# Sequence changes in a minibinder against Sm D2

The target was small nuclear ribonucleoprotein Sm D2.

Target sequence: MSARPMEEDTEKTEEEEFSTGPLSVLTMSVKNNTQVLINCRNNKKLLGRVKAFDRHCNMVLENVKEMWTEVPKTGKGKKKAKPVNKDRFISKMFLRGDSVIIVLRNPK

Starting binder sequence: GYIVFDDKVLKQLRKKIEEKRKNAKYYNENGNPIFAISFKDSNGKIGYLLTLGYKPEKIIEILKELSKDEKILFQ

Here is the predicted structure of the unmutated complex.
């Protein structure tokens, strides 16, 4: 009666993946309620706390500072409008994993 | 606090990204590699980077742009 094959069976893979695999970066934000910086495909940066995520990096984020840069469209005949940094606060949001380029966790 | 990406850190990260991408064990639904890297920034602090299927060139470009922001402040 060997238990080894059964221990490799079902839930082990996902739990191991989130503990030791690359998604452990997100796991640590959830467990420690610490911030991550996320660069998205839409040229926005998100600084916030991960409350939940799945294996596809879909995420529920809280206390998010969303940051981006805009170039004003109506620069008055001058050649180059200077970029303007914008931000806004989002108390809670859902982020699709397919919009994520990188996730950076704060150094300790 | 914040993370500092000088040229030395970026060069080291590029090598790590190339190695980790080549040897990745996890993939997204599109077949692109998913991997994470620990690194030491220019101030000697340990940072962690998760990347989601993008080429090393794109990742380094983003990190260079973050360095130009001077300060992204984690709380």
């Amino acid at each position: 009666m060997s238990a080894r094959p059964m221990e490799e069976d079902t839930e082990k893979t996902e739990e191991e993946e989130f503990s030791t695999g690359p998604l452990s970066v997100l796991t640590m934000s959830v467990k420690n309620n610490t911030q991550v910086l996320i660069n998205c495909r839409n040229n926005k940066k998100l600084l916030g706390r991960v409350k939940a995520f799945d294996r596809h990096c879909n995420m529920v984020l809280e206390n998010v500072k969303e940051m981006w840069t805009e170039v004003p469209k109506t620069g008055k005949g001058k050649k180059k409008a200077k970029p303007v940094n914008k931000d806004r606060f989002i108390s809670k949001m859902f982020l699709r994993g397919d919009s994520v380029i990188i996730v950076l966790r704060n150094p300790k | 606090g914040y993370i500092v990406f000088d040229d030395k850190v970026l060069k080291q990260l590029r090598k790590k990204i190339e190695e980790k991408r080549k040897n990745a064990k996890y993939y997204n639904e599109n077949g692109n590699p998913i991997f994470a890297i620990s690194f030491k920034d220019s101030n000697g602090k340990i940072g962690y980077l998760l990347t989601l299927g993008y080429k090393p060139e794109k990742i380094i470009e983003i990190l260079k742009e973050l360095s130009k922001d001077e300060k992204i402040l984690f709380q």

All structures and all effects of sequence changes were predicted computationally, not measured.

## The binder's second strand and C-terminal loop

After the binder changes Gly47 to Asp, Tyr48 to Leu and Leu63 to Ile, the predicted affinity for the target was lower. In the second strand, Tyr48 had packed against target Arg105 and paired with its backbone, whereas Leu48 did neither. Asp47 found no stable partner, and position 63, in the second helix, still only grazed target Ile102. The binder also shifted, gaining some loop contacts and losing others. Disturbed strand pairing may explain the decline, although no single change could be blamed. The starting design remained the parent sequence.

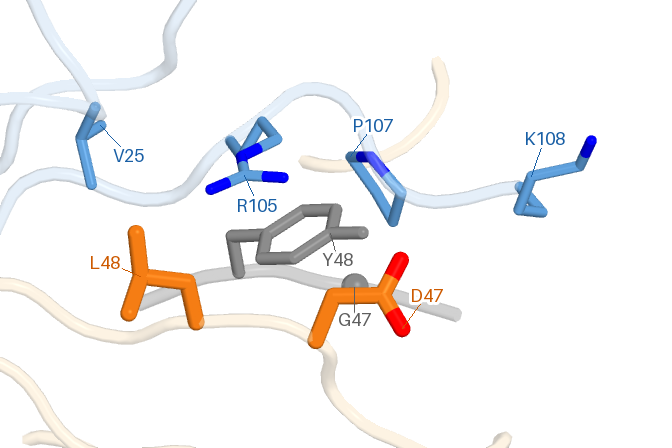
Tyr48 to Leu and Gly47 to Asp near target Val25, Arg105 and Pro107, with old side chains in gray, new ones in orange and target residues in blue. The close-ups each come from a single predicted structure, whose polar contacts are dashed; some don't hold up in repeat predictions, and the text doesn't count them.

Against the parent sequence, the Thr51 to Ser mutant won on predicted affinity. Thr51, in the second strand, had rested against target Ile102, while serine, which lacks the methyl group, only brushed Ile101 and Ile102. The contacts did not explain the gain. Ser51 was carried forward.

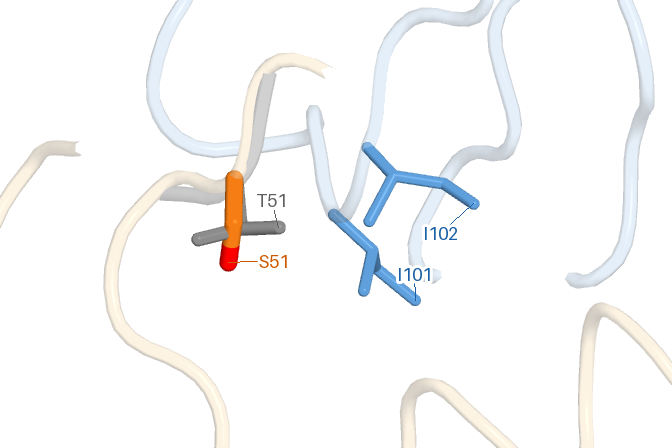
Thr51 to Ser beside target Ile101 and Ile102.

In the mutant combining Ile46 to Glu, Tyr48 to Glu and Lys71 to Arg, modelled recognition of the target improved. Glu46 added a backbone hydrogen bond to target Lys108. Glu48 preserved the backbone pairing with target Arg105, formed a salt bridge with its side chain and packed against target Val25. In the C-terminal loop, Lys71 had lacked a stable partner, but Arg71 lay against target Met67 and Asn85 and formed hydrogen bonds with Lys65, Trp68 and Lys86, despite the like charge of target Lys45 nearby. Both charge pairing along the strand and the new loop contacts may have helped. All three changes entered the parent sequence.

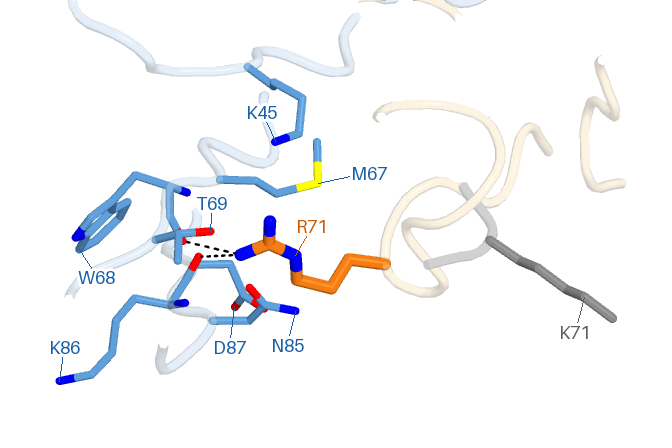
Lys71 to Arg near target Lys45, Met67, Trp68, Asn85 and Lys86, with the old binder laid onto the new pose.

Changing Phe74 to Tyr made the binder's predicted hold neither tighter nor looser. Phe74, near the C terminus, had contacted target Gln35, Leu37, Leu47, Asn106 and Pro107. Tyr74 made no lasting contact, and binder Gln75 lost its hydrogen bond to target Gln35. The tip of the chain therefore seemed to contribute little, and Phe74 was retained.

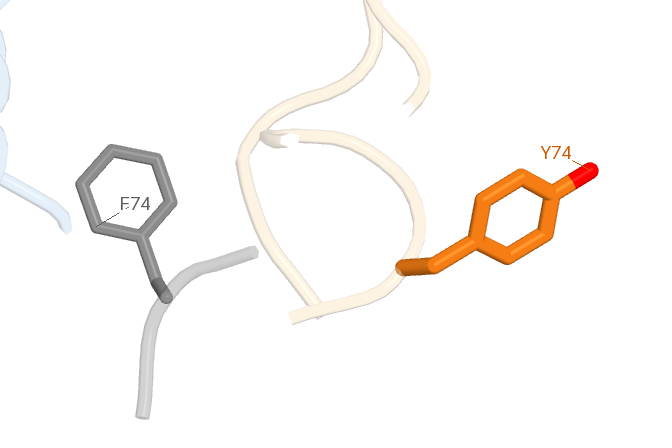
Phe74 to Tyr, with the old binder laid onto the new pose and no target residue close enough to draw.

After the changes Leu50 to Val, Arg71 to Asn and Phe74 to Leu, the computed affinity fell. From the second strand, Leu50 had reached a hydrophobic patch formed by target Pro22, Leu23, Val25, Leu26 and Val103. The shorter valine kept the backbone bond to Val103 but packed only against Val25. Asn71 lost the hydrogen bonds of arginine, and Leu74 had no stable partner. Since lost contacts at position 74 had been tolerated before, positions 50 and 71 were the likelier causes. The mutant was discarded.

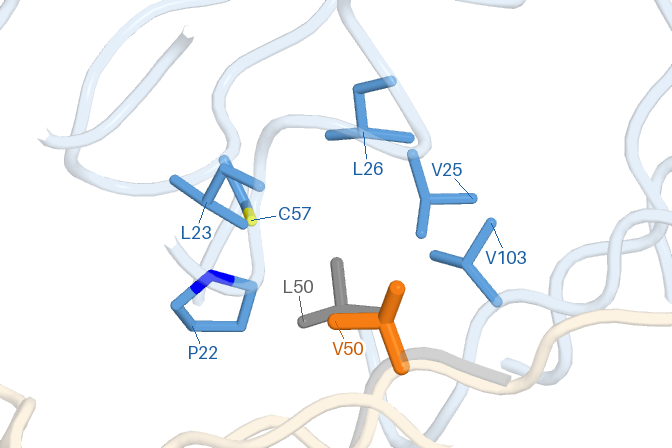
Leu50 to Val among target Pro22, Leu23, Val25, Leu26 and Val103.

## The binder's loops, second helix and strand core

The mutant carrying Glu29 to Thr, Leu63 to Phe and Arg71 to Trp lost heavily to the parent sequence on predicted affinity. Loop position 29 remained in marginal contact with target His56, and Phe63 now packed against target Ile102. Trp71 stayed against target Met67 and Asn85 but made none of arginine's hydrogen bonds, and the salt bridge from binder Asp69 to target Lys45 disappeared. The lost polar contacts, or crowding by the ring at position 63, may have been responsible. None of the changes was kept.

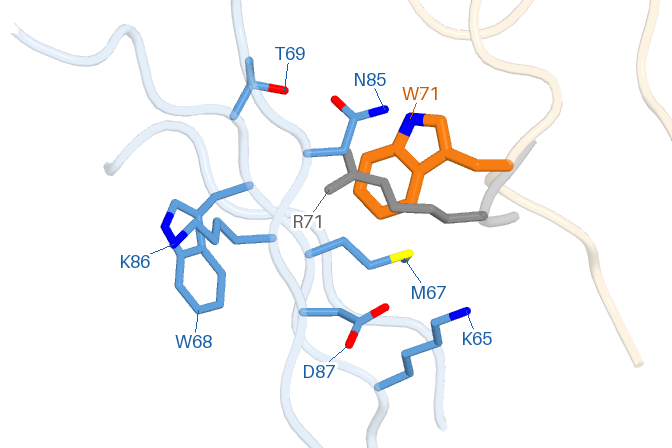
Arg71 to Trp beside target Lys65, Met67, Trp68, Asn85 and Lys86.

With Tyr26 to Phe, Ser51 to Gln and Phe74 to Tyr, predicted recognition was about equal to that of the parent sequence, which was retained. Phe26 lay against target Gly21 and Pro22 as tyrosine had, suggesting that this loop contact did not need the hydroxyl. Gln51, like serine, only skimmed target Ile101 and Ile102. Tyr74 again disengaged, while binder Tyr2 gained contacts with target Leu37 and Leu47.

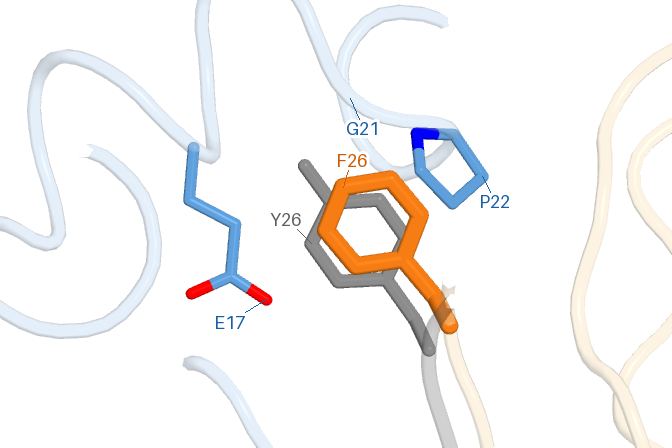
Tyr26 to Phe near target Glu17, Gly21 and Pro22.

Changing Ala36 to Val, Leu50 to Arg, Leu52 to Lys and Phe74 to Tyr made the modelled hold far looser. Val36, in the first strand, added contact with target Val25, and Tyr74 was again detached. Arg50 gave up packing against target Pro22, Leu23, Leu26 and Val103, and Lys52, just beyond the second strand, gave up target Cys57 and Val100. Both kept their backbone pairing and made new hydrogen bonds, but these probably could not repay the cost of placing charges on nonpolar surfaces. The parent sequence stood.

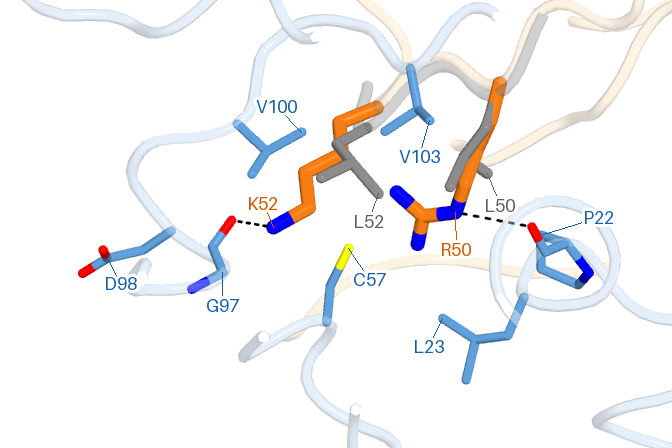
Leu50 to Arg and Leu52 to Lys near target Pro22, Leu23, Cys57, Gly97, Val100 and Val103.

After Leu49 to Ile, Leu63 to Phe, Leu66 to Val and Arg71 to Tyr, the expected affinity was much lower. Ile49, in the second strand, lost target Leu104, and Val66, in the second helix, lost target Lys45. Phe63 again met target Ile102. Tyr71 exchanged the hydrogen bonds to target Trp68 and Lys86 for one to Asp87, and the salt bridge of binder Asp69 broke again. Phe63 and an aromatic residue at position 71 had now twice accompanied a large decline, but their effects could not be separated. These changes were dropped.

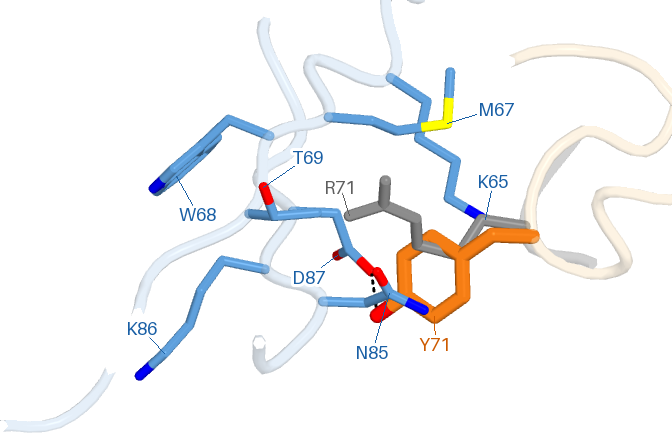
Arg71 to Tyr beside target Lys65, Met67, Asn85 and Asp87.

Against the parent sequence, the mutant with Tyr26 to Met, Gly47 to Ala, Leu50 to Ile and Asp69 to Leu lost by a wide margin on computed affinity. Met26 kept target Pro22 but traded Gly21 for Glu17 and Leu23, and Ala47 remained peripheral. Ile50, branched closer to the backbone than leucine, no longer packed against target Pro22. Leu69 touched target Lys45 but could not pair with its charge, and binder Arg71 lost target Lys65 and Met67. Both the strand and the C-terminal loop may thus have fitted less well, and the mutant was set aside.

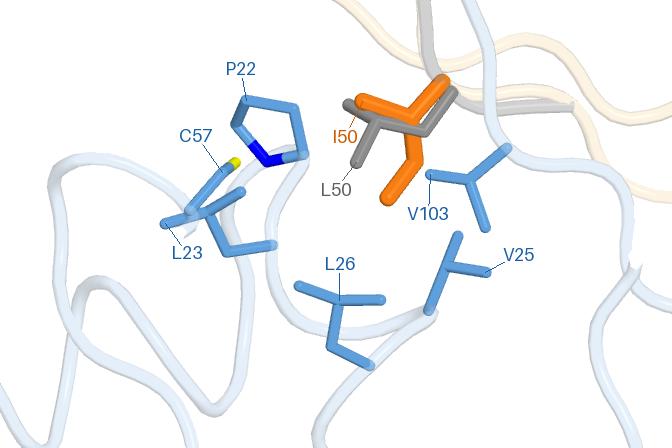
Leu50 to Ile among target Pro22, Leu23, Val25, Leu26 and Val103.

## Nonpolar positions in the binder's strands and tail

In the Phe35 to Met mutant, predicted recognition matched that of the parent sequence. Either side chain at this first-strand position only grazed target Pro22, so there was probably little interaction to gain or lose. Phe35 stayed.

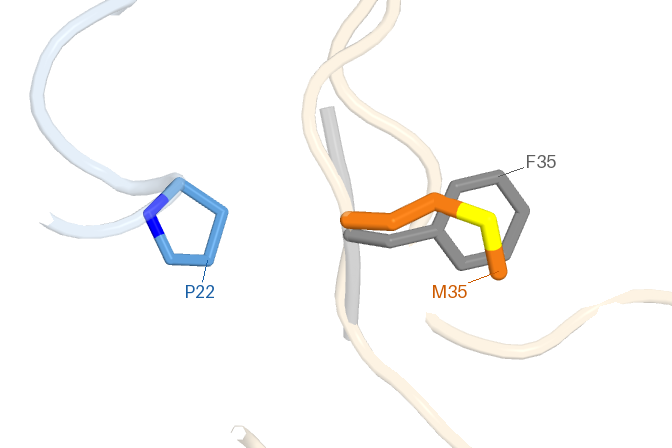
Phe35 to Met near target Pro22.

Changing Leu49 to Phe left the computed hold essentially as it was. The ring packed against target Ile102 and Leu104 just as leucine had, suggesting that this nonpolar face of the target strand accepted either shape. The change was not adopted.

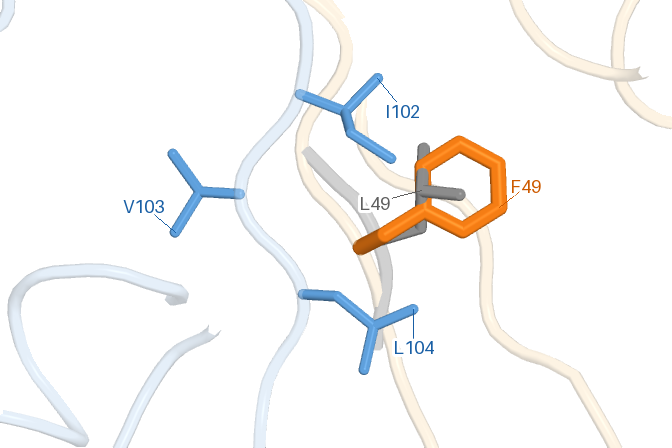
Leu49 to Phe beside target Ile102, Val103 and Leu104.

After Leu73 to Lys, the predicted affinity was about the same. Both residues made only glancing contact with target Gln35 and Leu47, so the new charge in this loop probably escaped burial. Leu73 was retained.

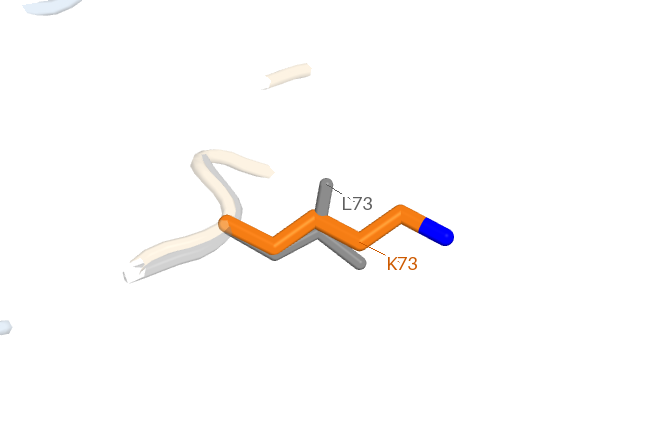
Leu73 to Lys, with no target residue near enough to be drawn.

## Binder positions around the target's strands

The mutant combining Gly47 to Trp, Ile59 to Val, Glu61 to Asp and Leu66 to Ile beat the parent sequence on predicted affinity. Where glycine had hardly met the target, Trp47 packed against target Leu104, Arg105 and Asn106, and its neighbors Glu46 and Glu48 gained contacts with target Asn106 and Pro107, respectively. In the second helix, Val59 still touched target Ile102, and position 61 remained without a partner. Ile66 kept target Leu37 and exchanged Lys45 for Leu104. Fuller nonpolar coverage of Leu104 was a plausible cause, and all four changes entered the parent sequence.

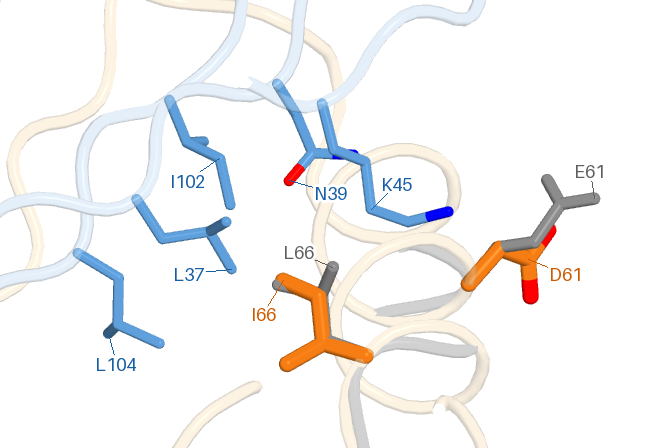
Leu66 to Ile and Glu61 to Asp, with target Leu37, Asn39, Lys45, Ile102 and Leu104.

In the Trp47 to Ser mutant, modelled recognition was about equal to that of the new parent sequence. Serine only brushed target Arg105 and Asn106, and the contacts just gained by binder Glu46 and Glu48 disappeared. The indole ring therefore seemed unnecessary for the preceding gain, which may have come from the helix changes or from replacing a flexible glycine. Trp47 stayed in place.

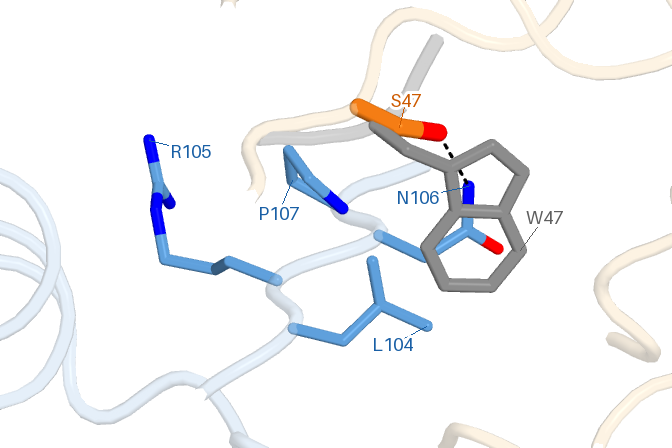
Trp47 to Ser near target Leu104, Arg105, Asn106 and Pro107.

Changing Arg71 to Gln neither tightened nor loosened the predicted hold. Glutamine kept the packing against target Met67 and Asn85 and the hydrogen bonds to Lys65 and Lys86. It lost the bond to target Trp68 but also removed the like charge near target Lys45. A long, neutral hydrogen-bond donor thus appeared sufficient, although Arg71 was retained.

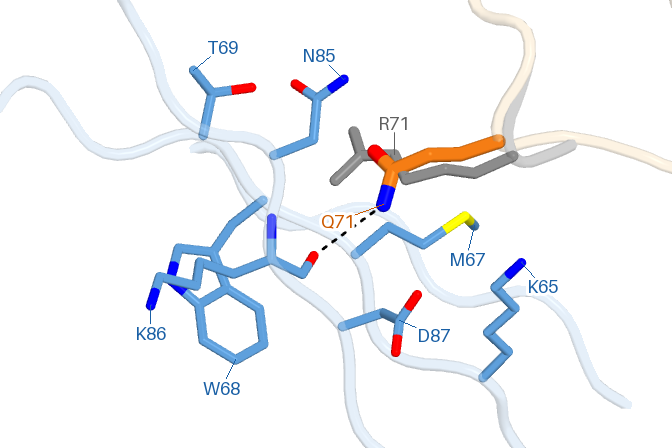
Arg71 to Gln beside target Lys65, Met67, Trp68, Asn85 and Lys86.

After Tyr26 to His, Phe35 to Arg, Phe39 to Leu and Glu48 to Ala, the computed affinity was lower. His26 lost target Gly21, and Arg35 remained marginal. Leu39, in the first strand, no longer reached target Leu104, which also lost contact with binder Phe5 and Ile66. Ala48 kept the backbone pairing with target Arg105 but could not form the salt bridge. Uncovering Leu104 and removing that charge pair were both plausible causes, and the mutant was not kept.

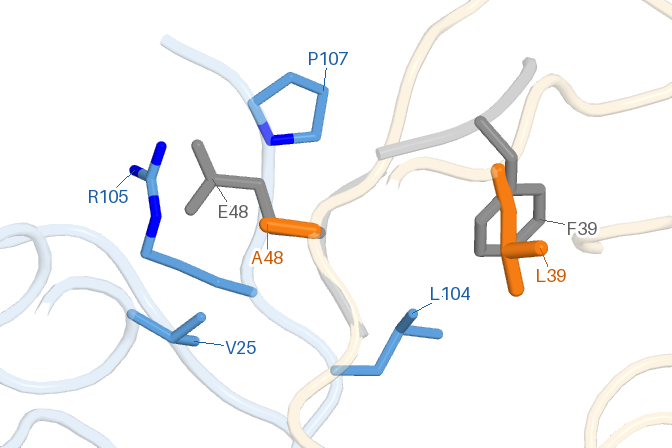
Glu48 to Ala and Phe39 to Leu near target Val25, Leu104, Arg105 and Pro107.

## The whole interface

The best design carried Ile46 to Glu, Gly47 to Trp, Tyr48 to Glu, Thr51 to Ser, Ile59 to Val, Glu61 to Asp, Leu66 to Ile and Lys71 to Arg. It was predicted to bind far better than the starting design, and its interface was modelled with confidence.

Final binder sequence: GYIVFDDKVLKQLRKKIEEKRKNAKYYNENGNPIFAISFKDSNGKEWELLSLGYKPEKVIDILKEISKDERILFQ

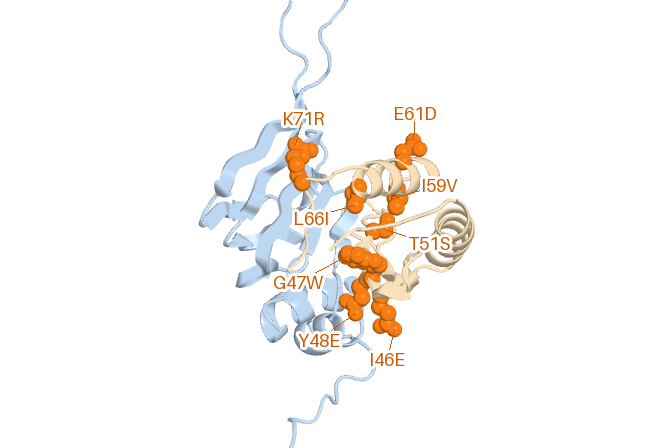
The final complex, with the target in pale blue, the binder in pale orange and the side chains that differ from the start as orange spheres.

The predictions favored a binder whose backbone paired with target Arg105, Val103 and Ile101 through positions 48, 50 and 52. The preferred side chains were glutamate at 48, opposite Arg105, and leucine at 50 and 52, against nonpolar target surface. Serine was better than threonine at 51, the only gain traced to a single change. Hydrophobic residues at binder positions 39, 49, 59, 62 and 66 covered target Leu37, Ile102 and Leu104. In the C-terminal loop, the models favored Asp69 opposite target Lys45, and arginine or glutamine at 71 for hydrogen bonding to the target backbone. Binder positions 35, 47, 49, 73 and 74 each tolerated the single change tested there.

The predictions argued against shortened, β-branched or charged replacements for Leu50, a charge at 52, loss of the acids at 48 and 69, and Phe63 combined with an aromatic residue at 71. Each of these cautions came from mutants with several changes, so the cost of any one change remained an inference.